# Editing an antibody against a Stenotrophomonas IclR-type protein

The starting design was an antibody Fv modelled against helices and loops of an HTH iclR-type domain-containing protein from Stenotrophomonas. All structures and the effects of all edits were computed, not measured.

Target: MADAGIADGTATRILQLLQEGPGLAGELAAELQLPSNRVSSYLHQLAKTGRVQRAPFHGPDERPSVLWSLQVVVPHE

Starting design: VH: QVQLVQSGAEVKKPGSSVKVSCKASGYTSGLYRIHWVRQAPGQGLEWIGWIGPGYGLTEYNEKFKGKATITADESTNTAYMELSSLRSEDTAVYYCARSQSGRPLAYWGQGTLVTVSS VL: DIQMTQSPSTLSASVGDRVTITCRSSQSLLFEGLDNYLEWYQQKPGKAPKLLIYKASNLESGVPARFSGSGSGTEFTLTISSLQPDDFATYYCFQSQLGIGTFGQGTKVEVK

Numbering runs sequentially along the target, heavy chain (HC) and light chain (LC). At the centre, HC Arg33, LC Leu98 and LC Gly99 hydrogen-bonded to the target's Gln19–Pro22 stretch. On one side, HC Leu31 and Tyr55 lay against target Glu27. On the other, LC Phe31 covered target Leu15 and Leu70, while LC Glu32 paired with target Arg51.

## 1. LC Gly99Gln

Relative to the starting design, LC Gly99Gln weakened the predicted association. The glycine's backbone had hydrogen-bonded to target Glu20, and the candidate could not be placed reliably. So close an approach may have left no room for a side chain.

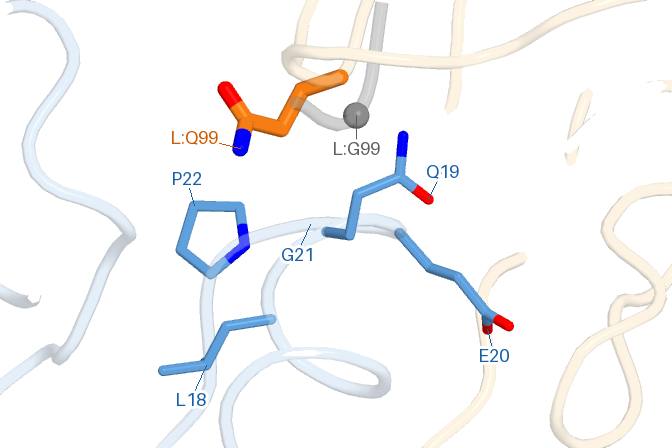
LC Gly99Gln (old residue gray, new orange) beside target Gln19, Glu20 and Gly21 (blue). Dashes in these pictures mark polar contacts in a single prediction; only those that persist from model to model count as bonds in the text.

## 2. HC Leu31Arg + LC Tyr37Pro

With HC Leu31Arg + LC Tyr37Pro applied, binding was predicted to strengthen, and this candidate became the running best. The arginine kept only target Glu31 of leucine's partners, but brought positive charge to an acidic patch. Proline, like tyrosine, touched target Gln19, and LC Leu34 now met target Leu15 and Gln19, although HC contacts around target Pro22 thinned. Neither edit could be credited alone.

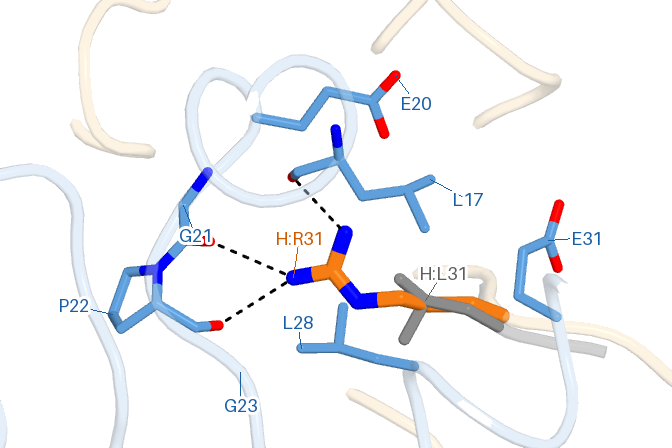
HC Leu31Arg near target Leu17, Glu20 and Glu31.

## 3. HC Tyr55Phe + LC Phe31Thr

Per the model, binding after HC Tyr55Phe + LC Phe31Thr stayed about level. HC position 55 left target Leu24, and the small threonine gave up target Leu70 and Val72. A new salt bridge between HC Arg31 and target Glu27 may have compensated.

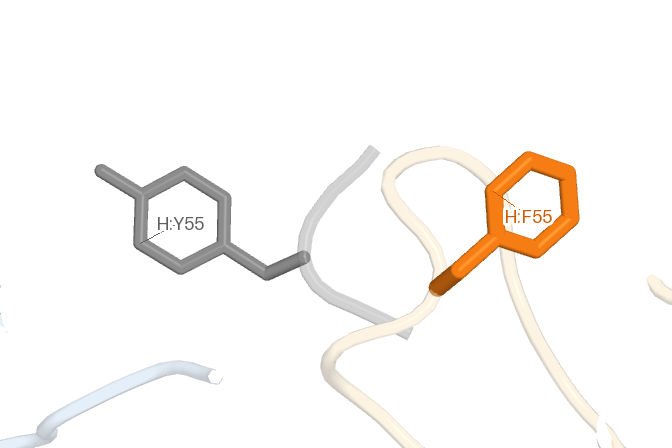
HC Tyr55Phe, with the old binder laid onto the new pose and no target residue near enough to draw.

## 4. HC Gly30Ile + HC Leu57Met

Following HC Gly30Ile + HC Leu57Met, the antibody was predicted to bind more weakly. HC position 30 made no lasting contact either way, while methionine kept target Phe57 and Leu67 and added Pro22. The contacts did not explain the decline.

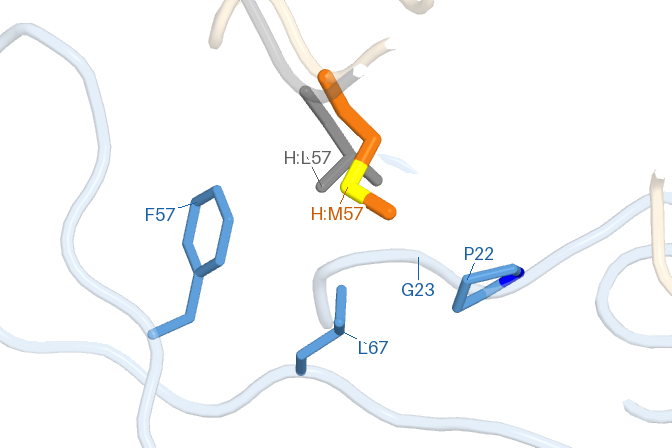
HC Leu57Met near target Pro22, Phe57 and Leu67.

## 5. LC Phe31Tyr

With LC Phe31Tyr made, the antibody was expected to bind about equally well. The ring lost target Val72 but stayed against Leu70, suggesting that this patch tolerated an added hydroxyl.

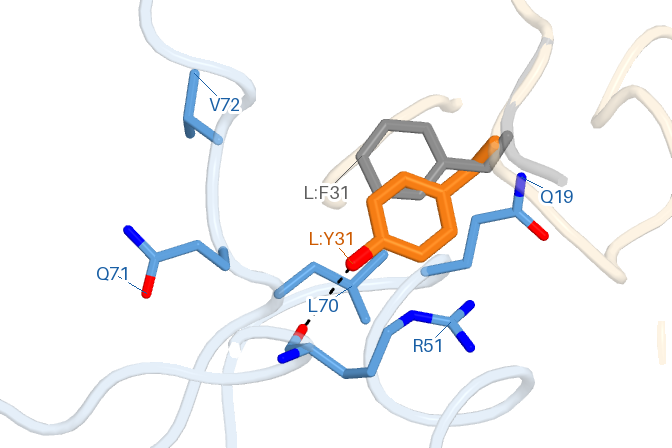
LC Phe31Tyr near target Leu70 and Val72.

## 6. HC Arg33Leu

Relative to the running best, HC Arg33Leu weakened the modelled association. Arginine had donated hydrogen bonds to the backbone of target Glu20 and Pro22, whereas nonpolar leucine only grazed Glu20. The antibody shifted and LC Leu98 lost its backbone bond to target Gln19, suggesting that the arginine had been an anchor.

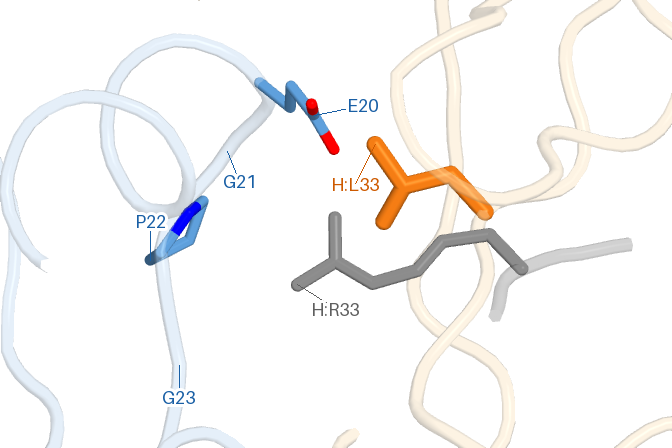
HC Arg33Leu beside target Glu20 through Gly23.

## 7. HC Arg33Ile + LC Pro37Glu

When HC Arg33Ile + LC Pro37Glu was applied, predicted binding weakened sharply, and no dependable arrangement emerged. Isoleucine could not supply arginine's hydrogen bonds, and glutamate put a charge where proline had met target Gln19. Either could have contributed.

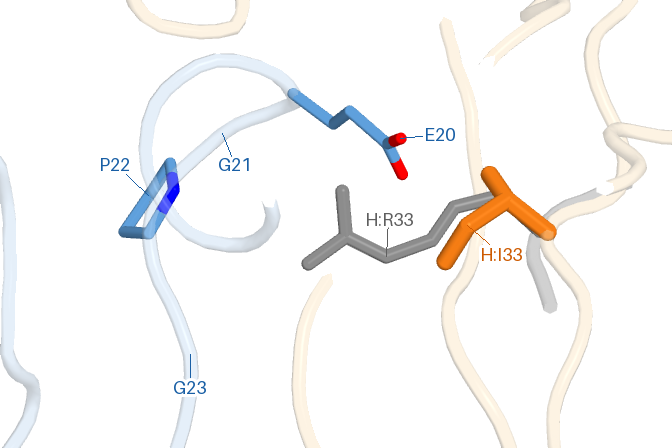
HC Arg33Ile laid onto the earlier design's pose, beside target Glu20 through Gly23.

## 8. HC Gly30Ser + HC Arg33Leu

Computed binding after HC Gly30Ser + HC Arg33Leu moved downward. Serine brushed target Glu31, while leucine again forfeited the bonds to target Glu20 and Pro22. A salt bridge regained between LC Glu32 and target Arg51 apparently could not compensate.

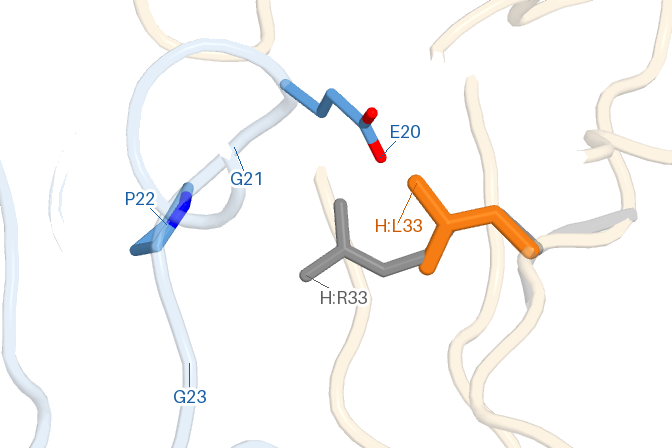
HC Arg33Leu near target Glu20 and Pro22.

## 9. LC Leu98Gln

Following LC Leu98Gln, predicted binding was about as strong as before. Glutamine preserved the backbone bond to target Gln19 and the contact with Leu70. It lost target Val72 but hydrogen-bonded to the Leu70 backbone, plausibly an even trade.

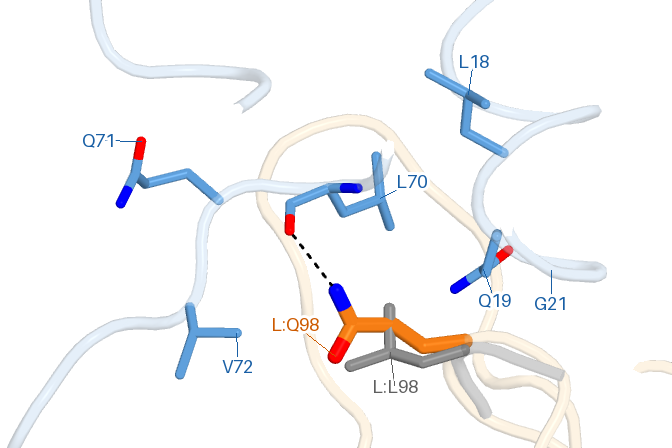
LC Leu98Gln near target Gln19, Leu70 and Val72.

## 10. HC Tyr55Trp

With HC Tyr55Trp, the antibody was expected to bind about as well. Both rings rested on target Leu24, and the larger one found no additional partner.

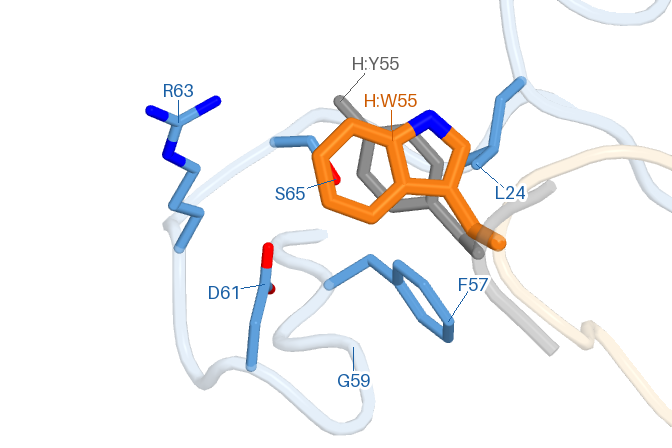
HC Tyr55Trp near target Leu24 and Phe57.

## 11. LC Asp35Gly + LC Gly99Asn

Relative to the running best, LC Asp35Gly + LC Gly99Asn greatly weakened the predicted association, leaving the placement uncertain. The aspartate had made a backbone hydrogen bond to target Gln19, and LC Gly99 had skimmed target Gln19 through Gly21. Crowding at LC position 99 would fit the first candidate too, though a loop loosened by the new glycine might also have mattered.

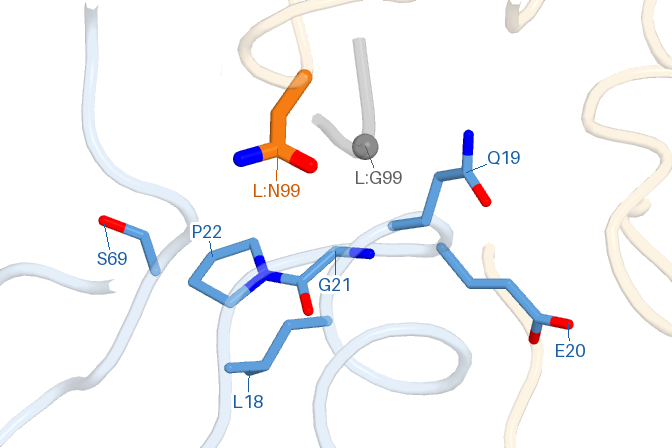
LC Gly99Asn near target Gln19, Glu20 and Gly21.

## 12. HC Arg31Asp + LC Leu34Lys

When HC Arg31Asp + LC Leu34Lys was applied, modelled binding fell steeply, with no trustworthy pose. Aspartate may have repelled target Glu31, arginine's former partner, while lysine brought a charge to the site where leucine had covered target Leu15 and Gln19.

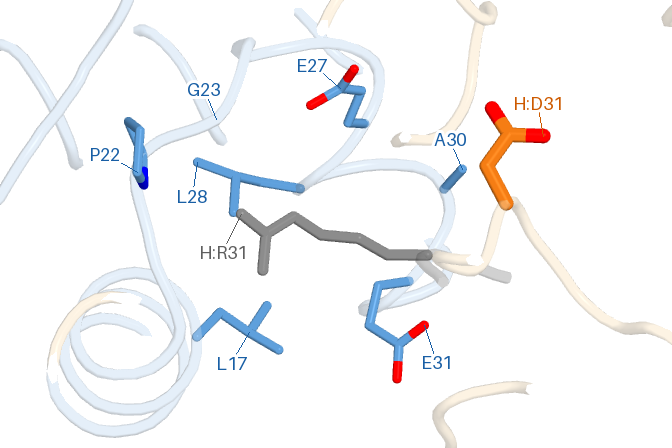
HC Arg31Asp near target Glu27 and Glu31.

## 13. HC Gly52Ser

Per the model, binding after HC Gly52Ser moved upward, making this the running best. Glycine had made no stable contact, but serine's small hydroxyl suited a hydrogen bond to target Glu27. HC Arg31 also formed a salt bridge with that glutamate and reached target Leu17, so some benefit may have been indirect.

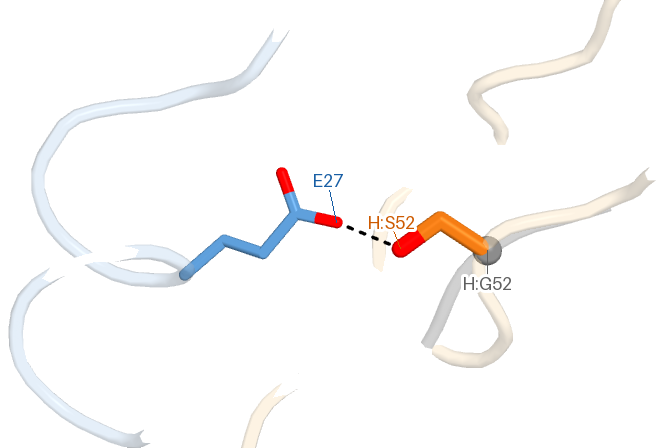
HC Gly52Ser beside target Glu27.

## 14. HC Tyr32Lys + LC Leu98Phe

Following HC Tyr32Lys + LC Leu98Phe, the antibody was predicted to bind more strongly, and both edits were carried forward. Phenylalanine kept the backbone bond to target Gln19 and spanned Leu70 and Val72, where the running best's leucine had reached only Leu70. HC position 32 never steadily touched the target. Elsewhere, HC Arg31 switched its salt bridge from target Glu27 to Glu20, and HC Tyr55 and LC Asp35 gained hydrogen bonds. The two edits' shares could not be separated.

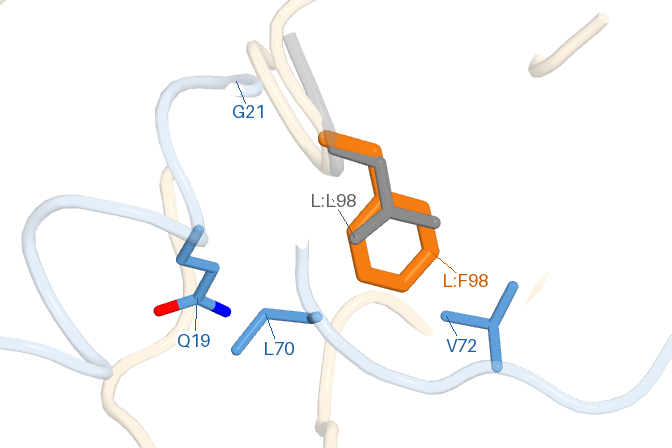
LC Leu98Phe near target Gln19, Leu70 and Val72.

## 15. HC Tyr55His + LC Asp35Gln

With HC Tyr55His + LC Asp35Gln, the antibody was expected to bind worse. Histidine still lay against target Leu24 and Glu27 but lost the hydrogen bond to the latter's backbone. Glutamine kept the bond to target Gln19 but lost that to Gln16. Altered side-chain reach may have cost both.

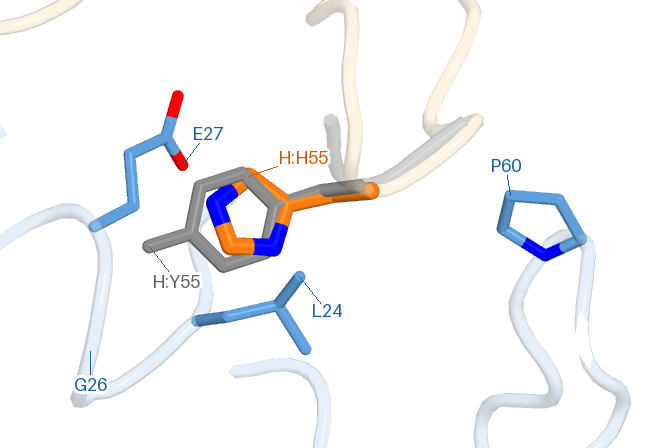
HC Tyr55His near target Leu24 and Glu27.

## 16. HC Ser52Met + LC Lys55Phe

Relative to the running best, HC Ser52Met + LC Lys55Phe greatly weakened the computed association. Methionine lost serine's hydrogen bond to target Glu27, while phenylalanine, like lysine, only grazed the area around target Gln16. HC Tyr55 and LC Gln97 also lost hydrogen bonds, suggesting that the added bulk disturbed the wider fit.

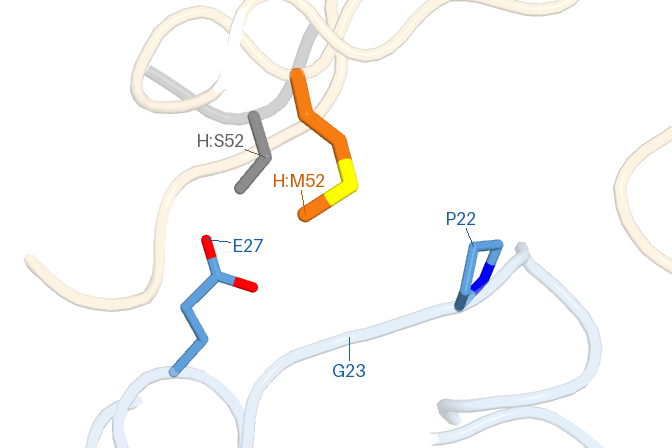
HC Ser52Met near target Pro22 and Glu27.

## The final design and what the target wants

Candidate 14 was the overall best, combining HC Leu31Arg + Tyr32Lys + Gly52Ser with LC Tyr37Pro + Leu98Phe. It was predicted to bind far better than the start, with moderate confidence in its interface.

Final design: VH: QVQLVQSGAEVKKPGSSVKVSCKASGYTSGRKRIHWVRQAPGQGLEWIGWISPGYGLTEYNEKFKGKATITADESTNTAYMELSSLRSEDTAVYYCARSQSGRPLAYWGQGTLVTVSS VL: DIQMTQSPSTLSASVGDRVTITCRSSQSLLFEGLDNPLEWYQQKPGKAPKLLIYKASNLESGVPARFSGSGSGTEFTLTISSLQPDDFATYYCFQSQFGIGTFGQGTKVEVK

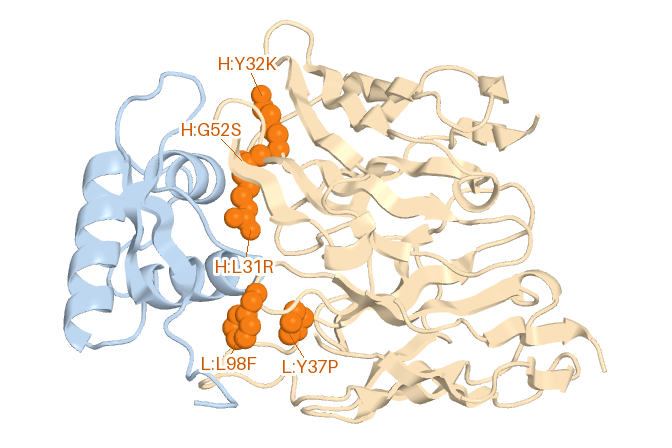
The final complex, with the target pale blue, the binder pale orange and changed side chains as orange spheres.

The predictions favored a close grip on the target's Gln19–Pro22 stretch, with arginine at HC 33 bonding to its backbone and glycine at LC 99 leaving room. Facing acidic target Glu20, Glu27 and Glu31, they favored designs with a positive side chain at HC 31 and a small hydrogen-bond donor at HC 52.

Around this centre, the best design set nonpolar side chains against target Leu15 (LC 34), Phe57 and Leu67 (HC 57), and Leu70 and Val72 (LC 31 and 98), although that last patch tolerated polar replacements. HC Tyr55 and LC Asp35 added hydrogen bonds. The predictions argued against aliphatic residues at HC 33 and larger residues at LC 99. Less certainly, because the edits came in pairs, they also disfavored an acid at HC 31, a charge at LC 34 or 37, and bulk at HC 52.